# Reading a nanobody interface on a DUF192 protein

A phenylalanine on a target loop is the landmark of this site, touched by all three CDRs of the starting nanobody (VHH). The target is a DUF192 domain-containing protein from candidate-phyla bacteria. All structures and outcomes here come from computation, with no laboratory measurement behind them.

Target sequence: MATALAFWGHTFIPATPAVDIGRVHIPVEIARDDASLQKGLSGRVSLDPEKGMLFVFPKPDIYPFWMPDMYFPIDIIWINSGYVVDITADVPNDFDPHNPKFYAPKTPVQYVLEVNAGFARTQNINIGDKAVLRI

Starting nanobody: EVQLVESGGGLVQPGGSLRLSCTASGMISGFNMMGWYRQAPGNQRELAATIQSNGDIIYADSVKGRFTISRDKNTVYLQMNSLKPEDTAVYYCHLARQVTPAIGQQYWGQGTQVTVSS

This is the structural model for those sequences.
């Protein structure tokens, strides 16, 4: 819930974090500290169809993701330098804890956006699209 | 501490072959993902090939049909055939293992130069 703060003729409303990819506006939860980066969407029953989780890393790298305790499939949208540089679509929520599959971008990224599976296709999000971070 | 020992690079003529290897030393075992990324001068590091512990393999389109990745325990290999000048790059071994939820622990080699030139 956003709280509005007003100071002498100015209204200050804290911005809800979002990622704009082309004309698509995607409100996000931010994963930036060690605990949230490690937790991600694990254990979450569902994700609002129009929302995502944005992972914010301190530097571009090839970050290997895996899907422990996921209850729904996702798309992973890999973002660097203001652009979508890779997309891993339809990552299933079934994993084998003895042989977990890892997902990594083809080139270094500093930001990773997780959304419900099919979101990138439905919204026509493609590699090369401009991604503006409102964080 | 994990140390990665890479070998097999060098100078080769177009159409030639090289075999890269990378062995993880130390007390750590059980890498879930092993692979090779490469970096040509002036470019960013990019995927060449990865292999998962379950046997799944991904190749970059530019190397598909010419490169073959394989693994044996803590060693990953990249057989590179029909090499082209465009394959000239520093090749980095990339290993990842499950340690914590969501994001794996990763390790990089120091890089080995591959030069394809007549």
């Amino acid at each position: 819930m956003a709280t509005a703060l007003a100071f002498w003729g100015h209204t200050f409303i804290p911005a809800t974090p979002a990622v704009d990819i082309g004309r698509v506006h995607i409100p996000v939860e931010i994963a930036r500290d060690d605990a949230s980066l490690q937790k991600g969407l694990s254990g979450r029953v569902s994700l609002d169809p129009e929302k995502g989780m944005l992972f914010v890393f301190p530097k571009p790298d090839i970050y290997p993701f895996w899907m422990p305790d996921m209850y729904f499939p996702i798309d992973i949208i890999w973002i660097n330098s203001g652009y979508v540089v890779d997309i891993t679509a339809d990552v299933p929520n079934d994993f084998d804890p003895h042989n977990p599959k890892f997902y990594a971008p083809k080139t270094p990224v500093q930001y990773v956006l997780e959304v419900n599976a099919g979101f990138a296709r439905t919204q026509n999000i493609n590699i090369g699209d401009k991604a503006v971070l409102r964080i | 501490e994990v140390q990665l020992v890479e070998s097999g690079g060098g100078l080769v003529q177009p159409g030639g072959s090289l075999r890269l290897s990378c062995t993880a030393s130390g007390m750590i075992s059980g890498f879930n993902m092993m692979g090779w990324y490469r970096q040509a001068p002036g470019n960013q590091r990019e995927l060449a090939a990865t292999i998962q512990s379950n046997g799944d393999i991904i190749y970059a389109d530019s190397v598909k049909g010419r490169f073959t990745i394989s693994r044996d325990k803590n060693t990953v290999y990249l057989q590179m055939n029909s090499l082209k000048p465009e394959d000239t790059a520093v090749y980095y071994c990339h290993l990842a293992r499950q340690v914590t939820p969501a994001i794996g622990q990763q390790y990089w080699g120091q890089g080995t130069q591959v030069t394809v030139s007549s």

Numbering runs sequentially along each chain and follows no antibody scheme. Each round mutates the working design, the best nanobody so far.

## 1. G104->E

Is G104->E in CDR3 positive, negative or null for predicted affinity? Strongly negative, most likely. The binder's G104 makes a backbone-to-backbone hydrogen bond with target P64, whereas the variant has no reliable pose. With the two chains this close, a long, charged side chain probably has nowhere comfortable to go. Glycine stays.

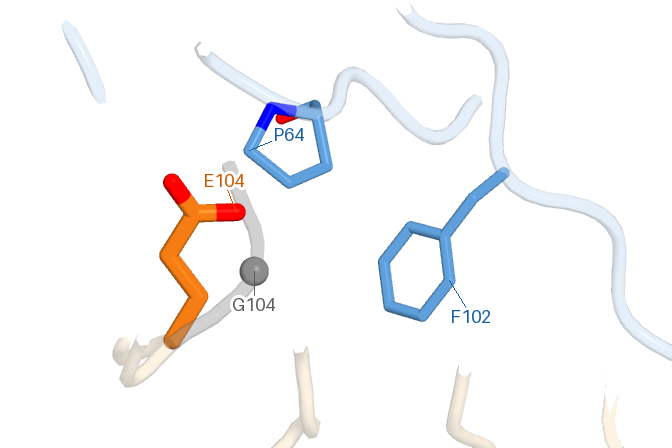
G104->E near target P64 and F102, with the old side chain gray, the new one orange and target residues blue. Each close-up shows one of several predicted models, with close polar atoms joined by dashes; some don't hold up in repeat predictions, and the text doesn't count them.

## 2. Q106->G

Is the Q106->G variant predicted to be a stronger binder? No, a much weaker one. In CDR3, Q106 hydrogen-bonds to target D61 and the backbone of I62 while resting against P64. Glycine has neither the amide nor the reach for this, which may be why the model cannot place the variant with confidence. Q106 remains.

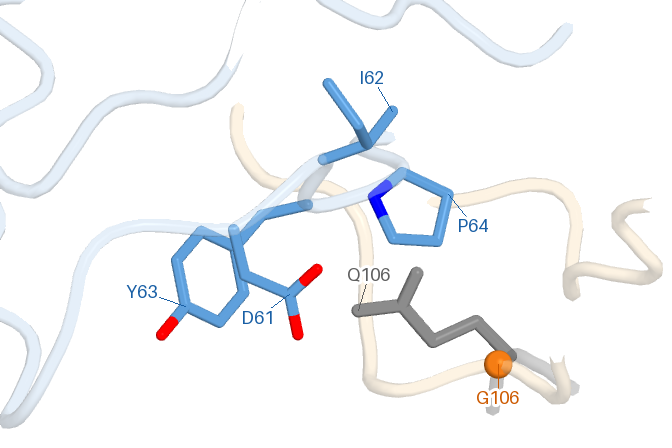
Q106->G, with the variant laid onto the earlier pose beside target D61, I62, Y63 and P64.

## 3. Q52->R

Can Q52->R in CDR2 be expected to help engage the target? No, it is predicted to be very detrimental. The glutamine lies against target K101 and F102 and hydrogen-bonds to the F102 backbone. With arginine, no dependable pose emerges. Extra length and a positive charge beside a target lysine are plausible causes. The mutation is dropped.

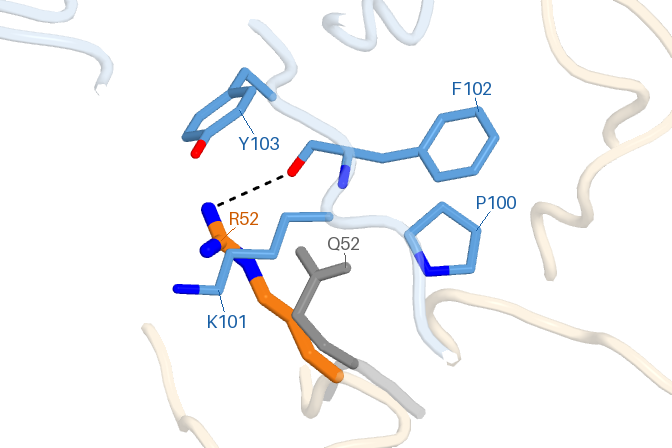
Q52->R beside target P100, K101, F102 and Y103.

## 4. Q52->G

In the model, does Q52->G tighten or loosen the complex? It loosens it greatly, again leaving the pose uncertain. Glycine adds no bulk or charge, but it removes the side chain that meets target K101 and F102. Taken with arginine, this suggests that the position needs glutamine's particular fit and hydrogen bond. Q52 stays.

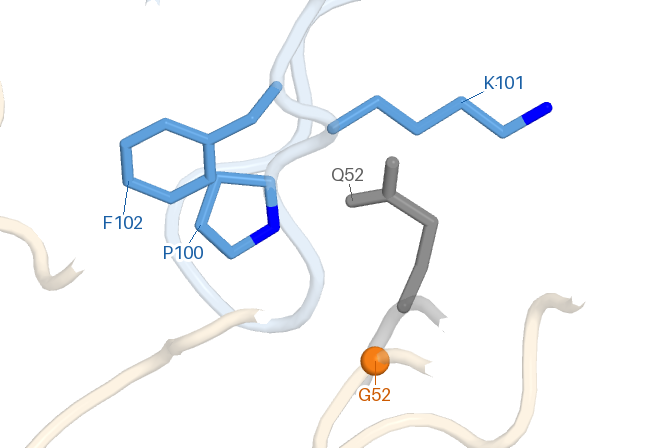
Q52->G beside target P100, K101 and F102.

## 5. I103->M

Is I103->M in CDR3 predicted to enhance affinity, reduce it or leave it alone? It reduces it. Isoleucine nestles among target L37, F57 and F65, while methionine keeps only F57. The binder also loses A102's backbone bond to target W66 and Y37's contact with target K106. Both side chains are hydrophobic, so isoleucine's branched shape probably suits this patch better. It is retained.

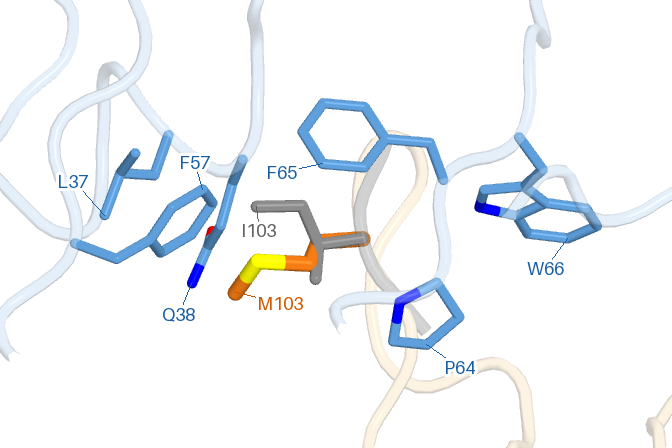
I103->M among target L37, Q38, F57, P64, F65 and W66.

## 6. T100->S

Would T100->S in CDR3 be expected to bind more weakly or more strongly than the working design? Probably neither. The backbone of T100 hydrogen-bonds to target W66, while serine makes no persistent contact. That bond and threonine's extra methyl seem to contribute little. With nothing gained, T100 stays.

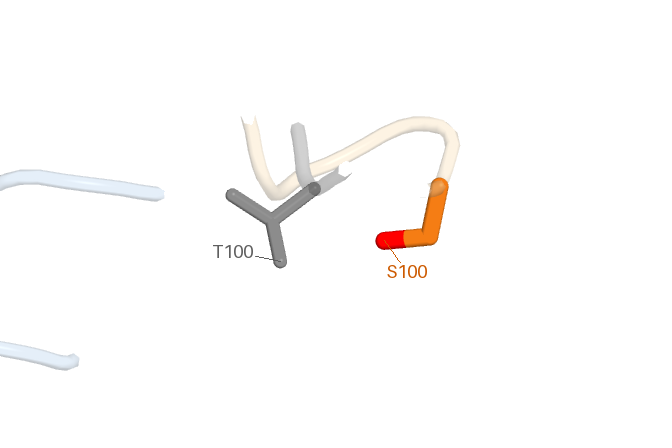
T100->S, with the old binder laid onto the new pose and no target residue near enough to draw.

## 7. D56->G

Is D56->G in CDR2 positive, negative or null for modelled affinity? Negative, most likely. Aspartate forms a salt bridge with target K101, and glycine has no lasting contact at all. The backbone of the binder's N54 gains a hydrogen bond to target N99, but this apparently cannot replace the charge pair. D56 is kept.

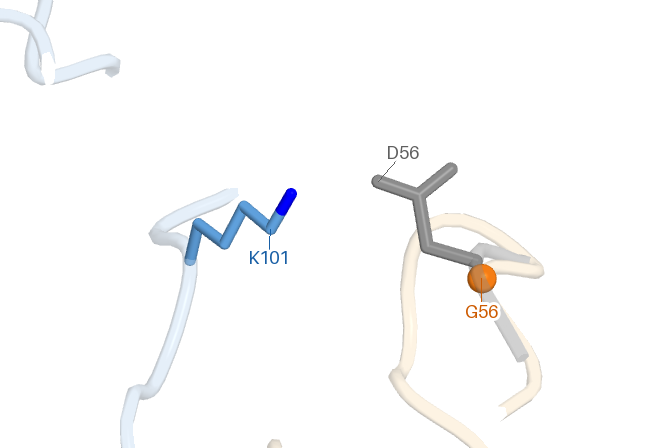
D56->G opposite target K101.

## 8. D56->E

Does D56->E make a stronger binder in the prediction? No, it binds about as well. Glutamate preserves the salt bridge with target K101 and also lies against that lysine. Together with the previous round, this suggests that the negative charge matters more than the length of its carrier. The working design keeps aspartate.

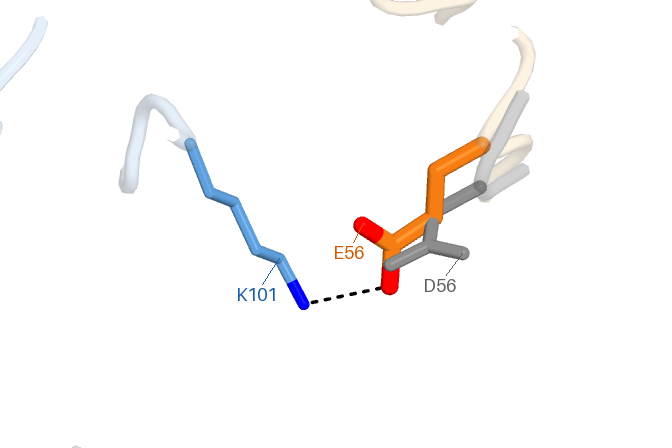
D56->E opposite target K101.

## 9. A102->R

Can A102->R in CDR3 be regarded as beneficial for predicted binding? Yes, greatly so. Alanine touches target Q38 and shares a backbone bond with W66. Arginine keeps both, extends along target K39, P68 and M70, and forms a salt bridge with E114. It also adds hydrogen bonds to Q38 and the W66 backbone.

Next door, the binder's I103 gains a backbone bond to target Q38 and a contact with Y63. Binder Y37 and H94 lose their contacts with target K106 and I62, respectively. Arginine's long stem and charged tip seem to more than repay this by using surface that alanine cannot reach. This variant becomes the working design.

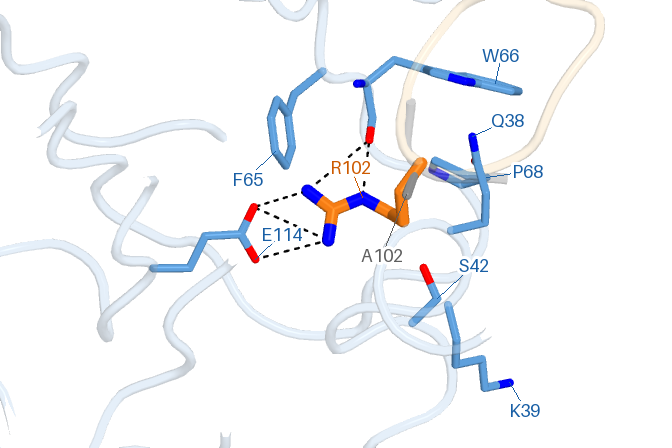
A102->R among target Q38, K39, S42, F65, W66, P68 and E114.

## 10. R97->I

Does R97->I in CDR3 tighten or loosen the modelled complex? Neither to any clear degree. Both side chains only graze target F102, so the swap from charged to hydrophobic probably has little to act on. Binder Y37 loses its bond to the target P105 backbone and R102 its contact with target M70, without evident cost. R97 remains.

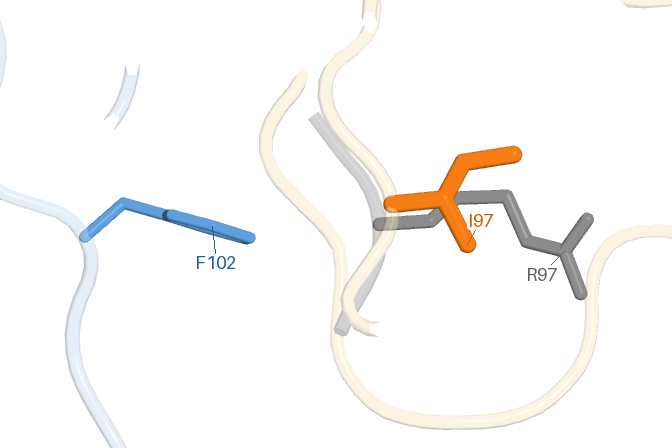
R97->I near target F102.

## 11. R102->I

Is R102->I expected to be affinity-enhancing, affinity-reducing or neutral? Affinity-reducing. Isoleucine keeps the backbone bond with target W66 and sits against Q38, K39, F65 and P68. It gives up the E114 salt bridge and arginine's other hydrogen bonds, and binder N54 no longer rests on target N99. Hydrophobic bulk appears to replace only part of what arginine offers, so R102 stays.

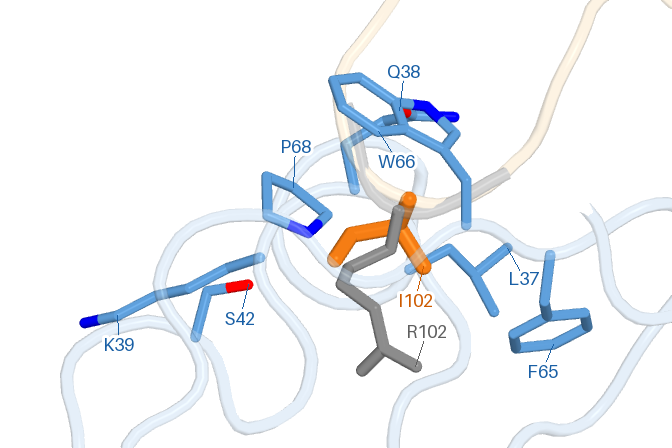
R102->I among target L37, Q38, K39, S42, F65, W66 and P68.

## 12. R102->S

Would the R102->S variant be predicted to bind more weakly or more strongly? Far more weakly, most likely. Serine hydrogen-bonds to the backbones of target Q38 and K39 and keeps the W66 backbone bond, but lacks arginine's packing and salt bridge. Binder I103 also loses its bond to target Q38, and F31 its contact with target F102.

Small alanine and serine both trail arginine badly, and isoleucine less so, suggesting that bulk and a charged tip each count. R102 is retained.

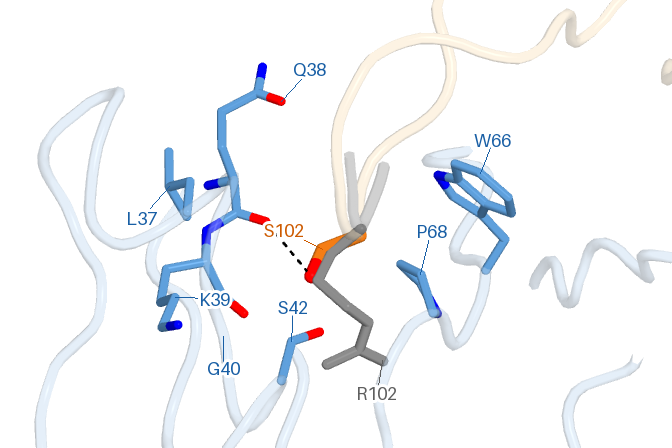
R102->S among target L37, Q38, K39, G40, S42, W66 and P68.

## 13. Q98->P

Is Q98->P in CDR3 positive, negative or null for computed affinity? Positive, most likely. Proline touches the same target residues as glutamine, namely W66, P100 and F102, while binder Q52 stops packing against F102. These contacts do not explain the gain. Proline may stiffen the loop in a useful shape, or its nonpolar ring may suit the surrounding rings. The mutation joins the working design.

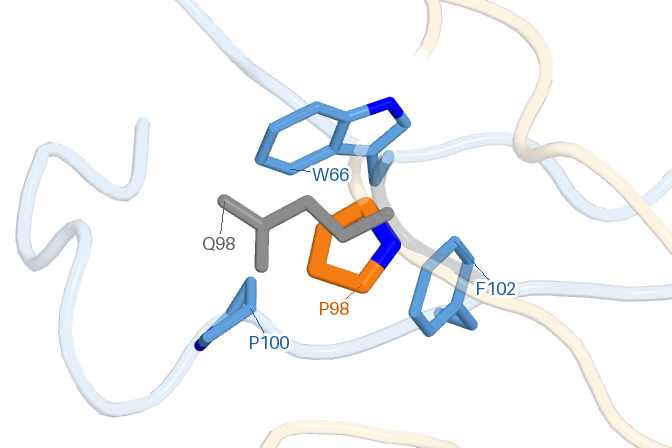
Q98->P against target W66, P100 and F102.

## 14. G104->A

Is the G104->A variant a stronger binder in the model? No, it is about equal. Alanine keeps the backbone bond with target P64 and adds contacts with P64 and F102. Binder A96 loses touch with that phenylalanine as Q52 regains it, while F31 meets target N99 and R102 gains a backbone bond to target Q38.

Since a methyl fits, glutamate's trouble in round 1 probably comes from size or charge rather than a strict need for glycine. Without a gain, G104 stays.

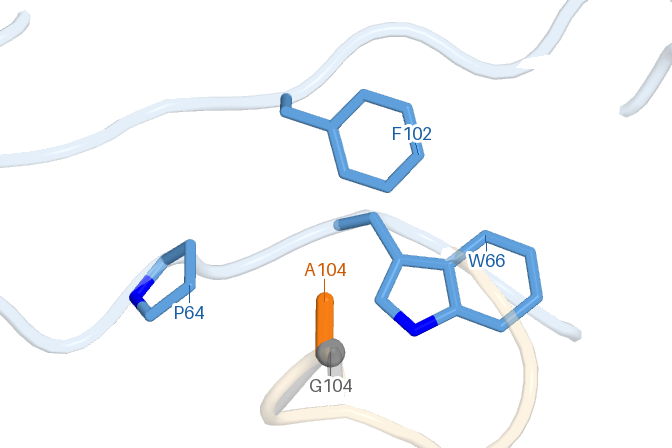
G104->A beside target P64, W66 and F102.

## 15. F31->M

Can F31->M in CDR1 be expected to benefit binding? No, it is predicted to be inconsequential. Methionine lies against target H98 and P100 just as phenylalanine does, so an aromatic ring seems unnecessary here. F31 is kept.

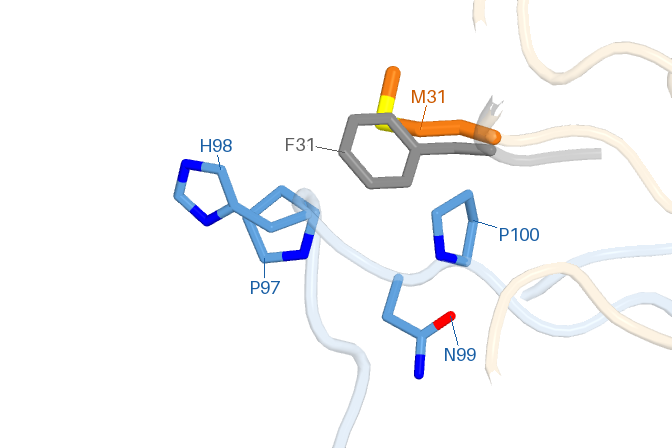
F31->M beside target P97, H98, N99 and P100.

## What this target wants

The best design carries Q98->P + A102->R. It has a confidently modelled interface and is predicted to bind far better than the start.

Final nanobody: EVQLVESGGGLVQPGGSLRLSCTASGMISGFNMMGWYRQAPGNQRELAATIQSNGDIIYADSVKGRFTISRDKNTVYLQMNSLKPEDTAVYYCHLARPVTPRIGQQYWGQGTQVTVSS

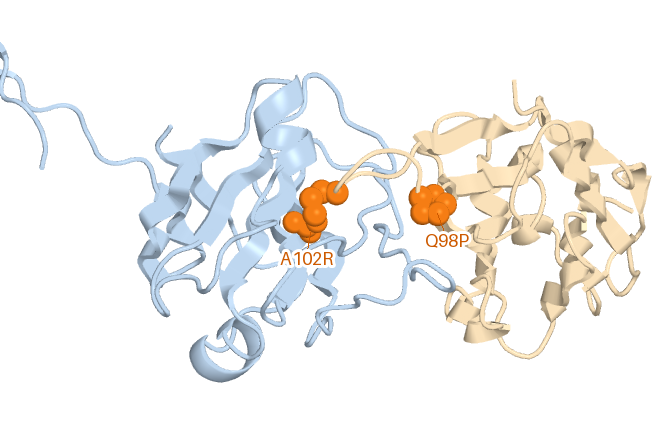
The whole final complex, with the target pale blue, the binder pale orange and the side chains that differ from the start as orange spheres.

In CDR3, the predictions favor arginine at 102, reaching target E114, and branched isoleucine at 103, against target L37, F57, Y63 and F65. They favor proline at 98 beside target W66, P100 and F102, glycine or alanine at 104 against target P64, and glutamine at 106 for target D61 and I62. In CDR2, they favor glutamine at 52 for the target F102 backbone and either acidic residue at 56 for target K101.

Binder positions 31, 97 and 100 tolerate the substitutions tried. Framework residues Y37, Q44, L47 and W108 also meet the target, though their importance is untested.

The predictions argue against glutamate at 104, arginine at 52, methionine at 103, shorter uncharged residues at 102, and glycine at 52, 56 or 106.